Q: How does a small protein grip a surface where aromatic rings lie among polar loops and charges? It has to cover the rings while leaving the polar groups with partners. The target here is a DUF7691 domain-containing protein from an unclassified Streptomyces, and the binder is an 87-residue minibinder.

Target: MSYALSPYLVDIDKARAAVGSGDDKLRRMIGGRFKQQMAHADAWFADELGQGAPSRYEALRAVVAGGPFDAAHAFQYGYAYQMICEFHGRWLFNNDFSPFRSGWLERVDEGLREVGVTAVAVTDFMYGSVPAPLPRPDMLPSYGEWTAEQCAEGLAQWEAAAPGKREGLDPEVLAAVESCVDWMRQARAREGHGVVAFGH

Starting binder: GKSFEEGLEILSRHFPAPFFAVLSKGLNAWREGRKLTKEIMKLIRRVIEKNPKIFKDFKKAVEKELGISEEELDEILEKLEEEAVDD

Co-folded model of the target and the binder:
């Protein structure tokens, strides 16, 4: 069984503020920017749409309006929120987290702790809560975030750690840890930015 | 010119996240000279086979954003598959 994380560098406060904003101009800007993605998403989920799920654009409209939501198809509002996060940020390179097998995130978290980084965990991206009032998807996409403060603290922990601790890690785990550090560097470089990731 | 990572960022905007996540692993492996497992390569092929119209558009977008022709992309996928290793 295979999973993937799609991480984004995001102005988190702006992304969250879009939910329930009623901002029709913002909705149209997002729809225009992701027009091709939405057409492909409707094709990807054609069976679910045939069973009554909203189209991607209908889900985006509901998220921006703050409802109403069809909880039986909560996954589409999760993916619509993913587009909002990408609009207020950008996709991050995810080589070490796409795809991955069960147990991998826990191994990377052990590696982070081994090198002294405790402010963040990659398992955070499996267990976070989407912004209210979005319904929580039953399974996928998962959601989680590292706030700007967590990214700054995690990076400071990494920079303070003794270099010898890094040599004790399996090379593949170290590479994934270094990917996490790179994400945190990018977040530190931009005021108000954190990392938001969706699992699928 | 546009970097590989910048091209992937643009591609992420145009394709559904689960499709892009699967296909980008193949592109990443090829770029870095890494081998995929047979399990991952089977997943890539299944996604392509189930989504031929999306993949057709993806090949055009890859050429536009990464400079990899449609024929080159097919060759990359064939080579990754030939070289795929047991898990």

A: Substitutions in the binder probe that problem, with each candidate compared against the reference, the best design so far. All structures and outcomes are computed predictions, not measurements.

Q: Binder E5 rests on target F93, and binder E9 on target R90 and W91. Would E5D+E9Q be a gain or a loss for binding?

A: A large predicted loss, with no reliable placement of the binder. Either the shorter reach or the missing charge could be responsible.

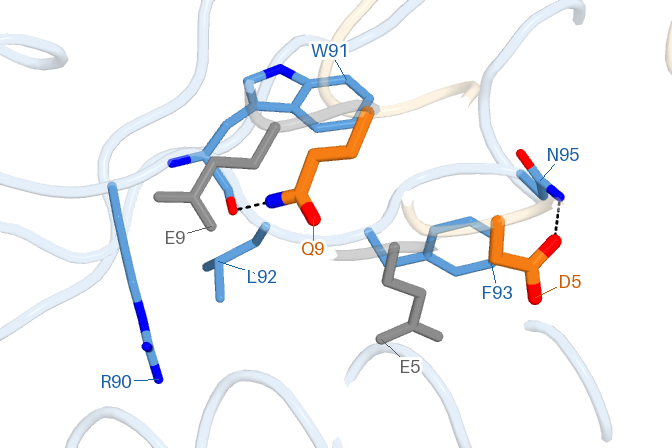
E5D+E9Q near target R90, W91 and F93, with old side chains gray, new ones orange and target residues blue. Throughout, dashed lines are the polar contacts of just the one model drawn; the text goes by what most predictions agree on, which may be fewer bonds.

Q: Binder S12 hydrogen-bonds to target E86 and Q37 and touches W91, while binder P16 meets target H40 and A41. What does S12G+P16I do?

A: It greatly weakens predicted binding, and no clear pose emerges. Losing a hydroxyl or proline's rigidity may unsettle this stretch.

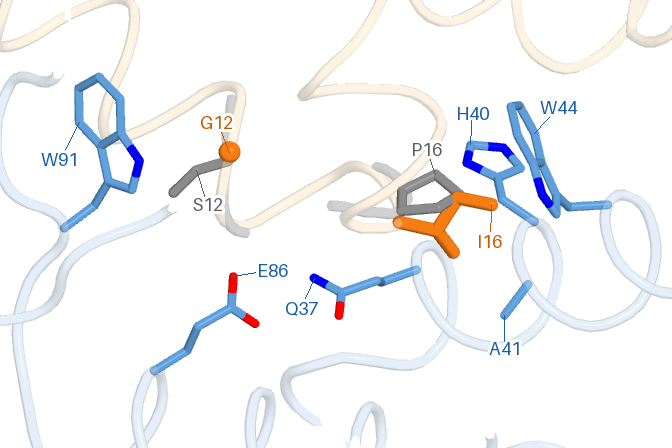
S12G+P16I near target Q37, H40, A41, E86 and W91.

Q: Binder L8 lies against target W91 and F93, and binder H14 hydrogen-bonds to target Q36, Q37 and H40. Does L8T+H14R leave binding unchanged?

A: No, predicted binding goes down. Arginine keeps the hydrogen bonds but loses histidine's packing against target Q36. Threonine only grazes the two aromatics, probably being too short to cover them.

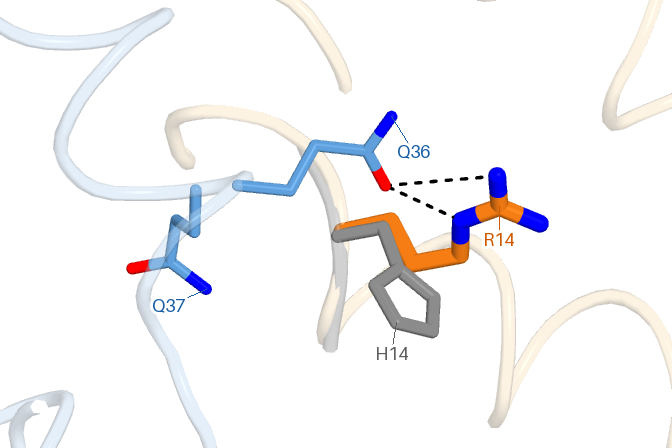
H14R beside target Q36 and Q37.

Q: Binder I54 touches target H40, A43 and W44. What is your best estimate for H14F+I54M, which also replaces that histidine?

A: Binding strengthens, by this estimate, and this becomes the reference. Phenylalanine packs against target Q36, giving up the hydrogen bonds to Q36 and Q37, while methionine retains target H40 and W44. Nonpolar fit may outweigh those bonds, though neither substitution can claim the credit alone.

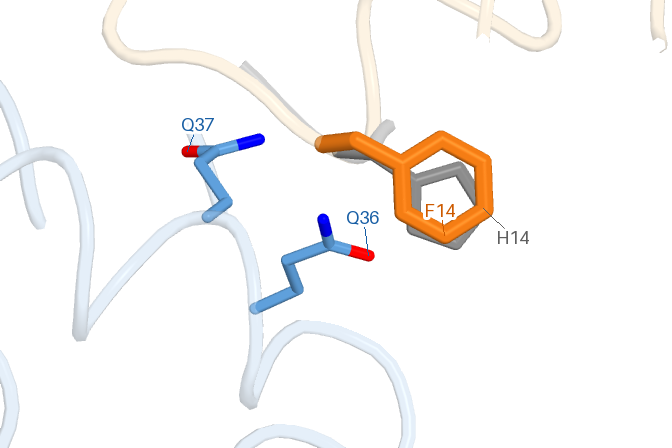
H14F beside target Q36 and Q37.

Q: Binder E39 forms a salt bridge with target R101, and binder M54 now lies on target H40 and W44. Would E39W+M54Y be a step backward?

A: Yes, predicted binding worsens sharply, leaving no trustworthy pose. The lost charge pair or the added bulk could explain it.

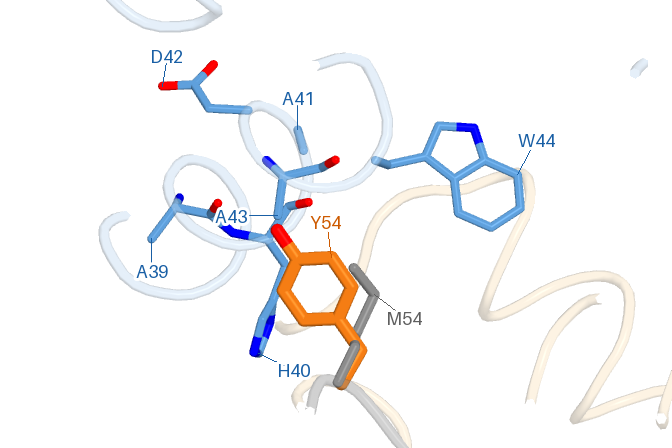
M54Y laid onto the earlier design's pose, near target H40, A43 and W44.

Q: Binder F14 leans on target Q36, and binder N28 on target N95. With F14L+N28D, would the binder hold on more firmly?

A: No, less firmly, as modelled. Both contacts persist and others appear, so contacts do not explain the decline.

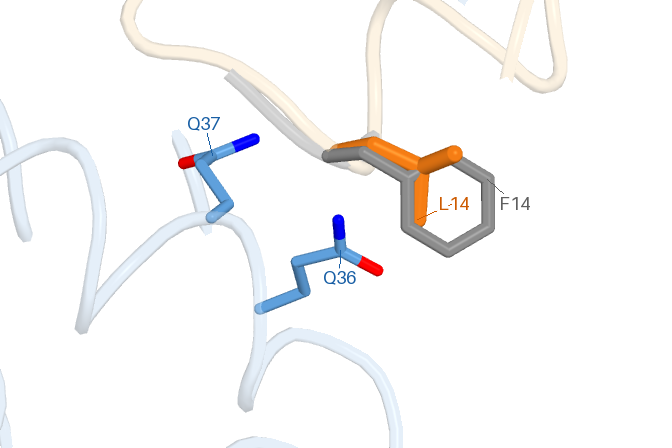
F14L beside target Q36 and Q37.

Q: Binder S24, in the second helix, just brushes target S98. Would S24T be a gain or a loss?

A: A large predicted gain, and it is carried forward. Threonine still only brushes target S98, but binder A17 shifts from target H200 to Y79, binder A21 meets target H200, and binder N28 hydrogen-bonds to target N94. The extra methyl may adjust how the helix sits.

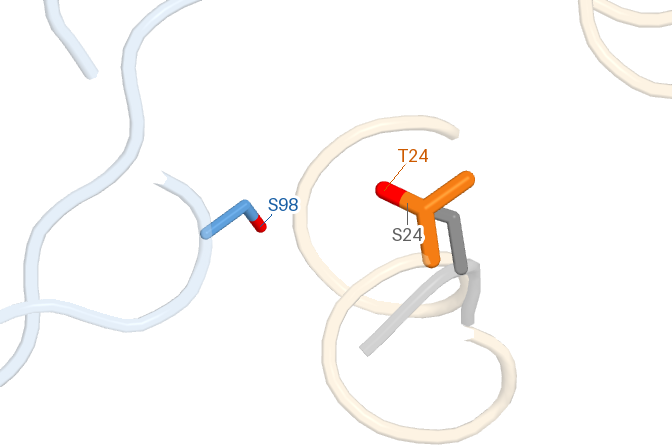
S24T beside target S98.

Q: Binder E9 contacts target R90 and W91, and binder P18 nestles among target W44, F45 and Y79. What does E9Q+P18F do?

A: It weakens predicted binding severely. Glutamine hydrogen-bonds to the backbone of target W91, while phenylalanine trades target F45 and Y79 for Y3, A4 and H200. The ring may be too large for proline's niche, though E9Q could contribute too.

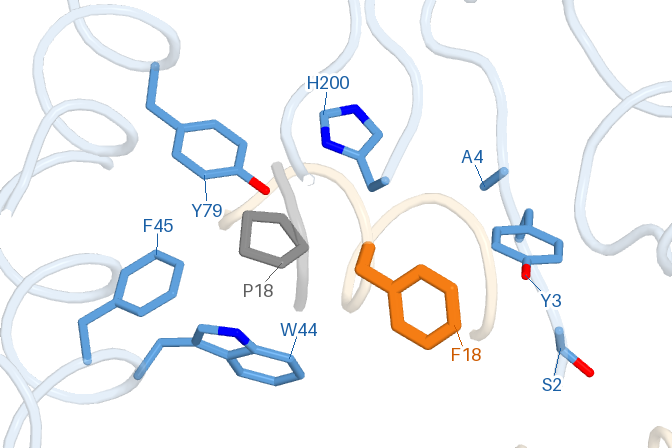
P18F among target Y3, A4, W44, F45, Y79 and H200.

Q: The binder's terminal D87 forms a salt bridge with target R101. Does D87N leave binding unchanged?

A: Yes, essentially unchanged in the prediction, so the reference stays. Asparagine finds no lasting contact, which suggests that this salt bridge contributes little.

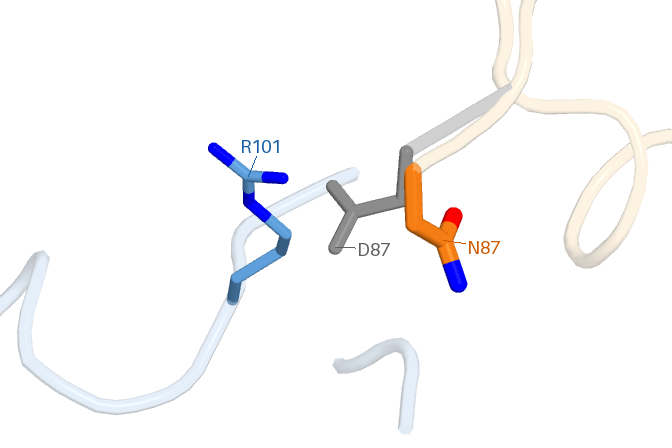
D87N near target R101.

Q: Binder K25 hydrogen-bonds to target S2 and touches P99, and binder M54 still covers target H40 and W44. Do you estimate that K25L+M54Y strengthens, weakens or preserves binding?

A: Weakens it greatly, by this estimate, with no convincing pose. Leucine cannot make lysine's side-chain hydrogen bond, but tyrosine is also suspect, since both candidates containing M54Y fare badly.

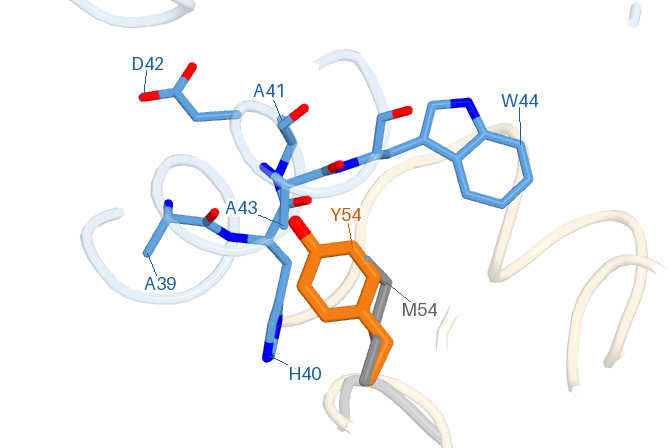
M54Y superimposed on the earlier design's pose, beside target H40 and W44.

Q: Binder F19 rests on target W44, and binder S12 bonds to target E86. Would S12H+F19S be a step backward?

A: Yes, a long one in the prediction, and the binder's placement becomes uncertain. Histidine may crowd its site, or serine may leave the tryptophan poorly covered.

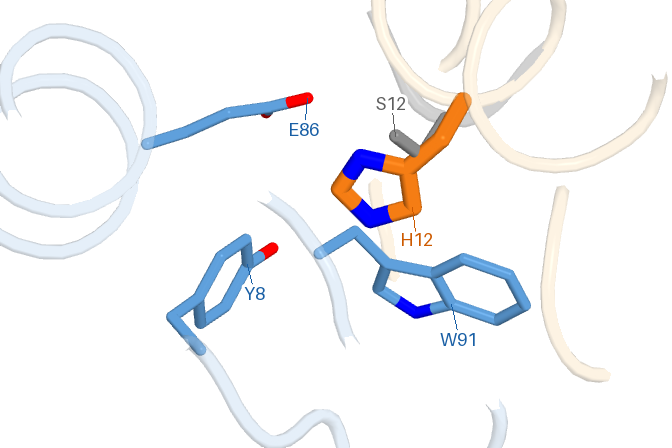
S12H near target Y8, E86 and W91.

Q: Binder N51 also touches target W44. If it changes along with that same serine, would S12Y+N51Y hold the target more firmly?

A: No, far less firmly, as computed. Binder Y12 reaches target S6, Y8 and Q82, and binder Y51 bonds to the backbone of target W44, so added contacts need not help. Losing the hydrogen bond to target E86 may be part of the cost.

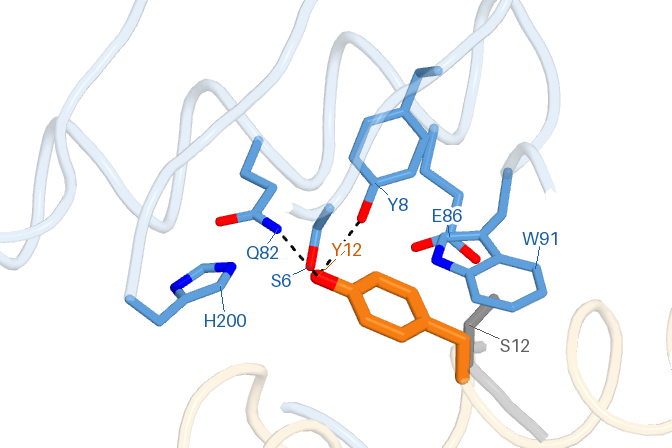
S12Y among target S6, Y8, Q82, E86 and W91.

Q: Binder L36 skims target P99, while binder F19 sits against target W44. Is F19Q+L36A a gain or a loss?

A: A large predicted loss, without a dependable pose. Both polar replacements for binder F19 fare badly, hinting that target W44 prefers a nonpolar partner, though neither is tested alone.

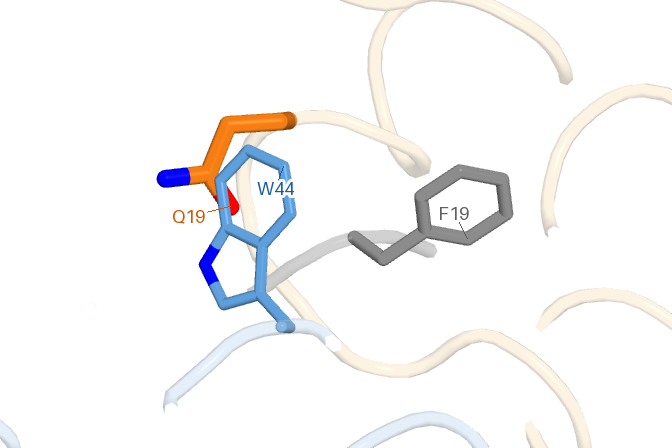
F19Q beside target W44.

Q: Binder R13 lies against target F34 and bonds through its backbone to Q37, and binder M54 meets target H40 and W44. What does R13L+M54N do?

A: It weakens predicted binding greatly, and the pose is unresolved. Both replacements are shorter and may fail to reach those target rings.

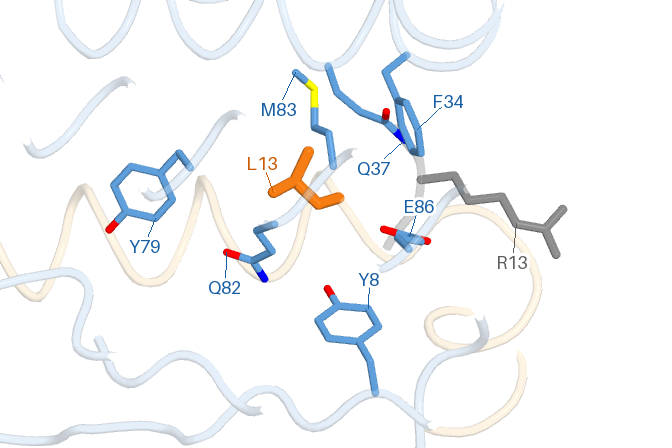
R13L near target F34, Q37 and E86.

Q: Binder L23 has no stable target contact, and binder I40 touches target S2 and P99. Does L23M+I40N leave binding unchanged?

A: No, predicted binding goes up, making this the reference. Asparagine keeps target P99 and hydrogen-bonds to S2, while binder T24 now bonds to target N94 and S98. An amide plausibly suits this polar edge, although methionine, still without a steady contact, could help indirectly.

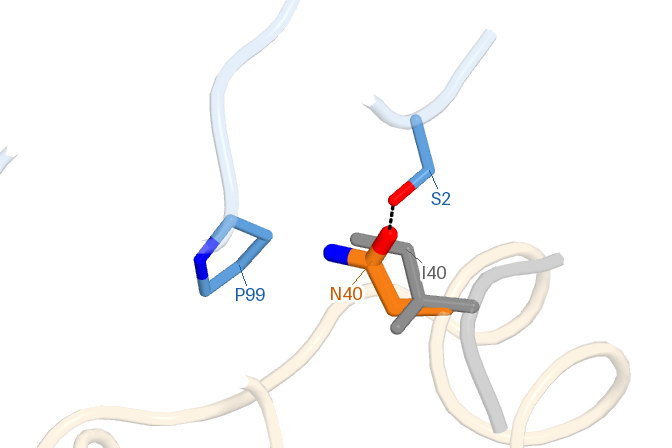
I40N beside target S2 and P99.

Q: Binder T24 has those new bonds, and binder E32 touches target N95. What is your estimate for T24S+E32K?

A: Binding weakens greatly, by this estimate. Serine loses threonine's hydrogen bonds. Lysine forms a salt bridge with target D96, but binder R34 loses its own links to target D96 and N95. The earlier S24T result points to the missing methyl, and competition between the positive side chains may add to the cost.

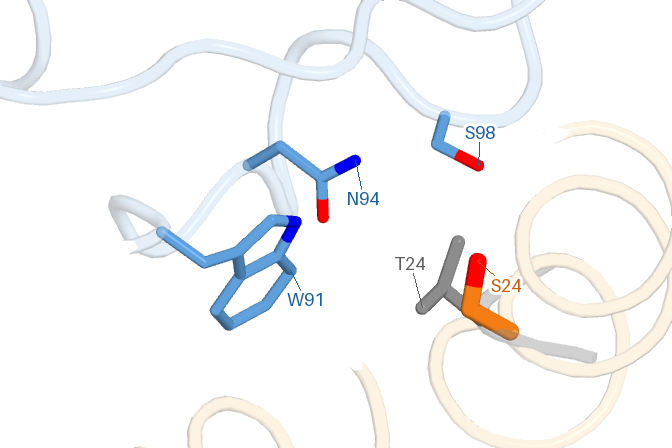
T24S near target W91, N94 and S98.

Q: Which design comes out best overall?

A: The one carrying H14F+L23M+T24 in place of serine, together with I40N+I54M. It is predicted to bind far better than the start, with a confidently modelled interface.

Final binder: GKSFEEGLEILSRFFPAPFFAVMTKGLNAWREGRKLTKENMKLIRRVIEKNPKMFKDFKKAVEKELGISEEELDEILEKLEEEAVDD

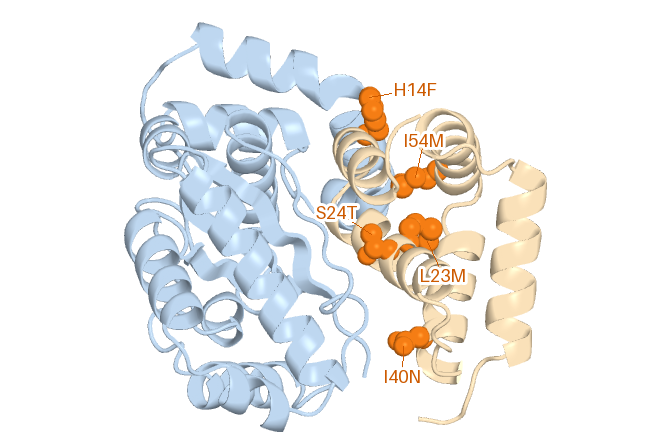
The final complex, with the target pale blue, the binder pale orange and side chains that differ from the start as orange spheres.

Q: What does this target want from a binder?

A: The predictions favor nonpolar cover for its rings: binder L8 on target W91 and F93, compact binder P18 among target W44, F45 and Y79, and binder F19 and M54 on target W44. They also favor a ring at binder position 14, beside target Q36, and small hydrogen-bonding side chains at the polar sites: binder S12 for target E86, binder T24 for target N94 and S98, and binder N40 for target S2.

Threonine at binder position 24 has the clearest support, since the other preferences rest on paired substitutions. With that caution, the predictions argue against bulky rings at binder positions 12, 18 and 54, and against polar replacements at 8 and 19, while the charge at 87 appears dispensable.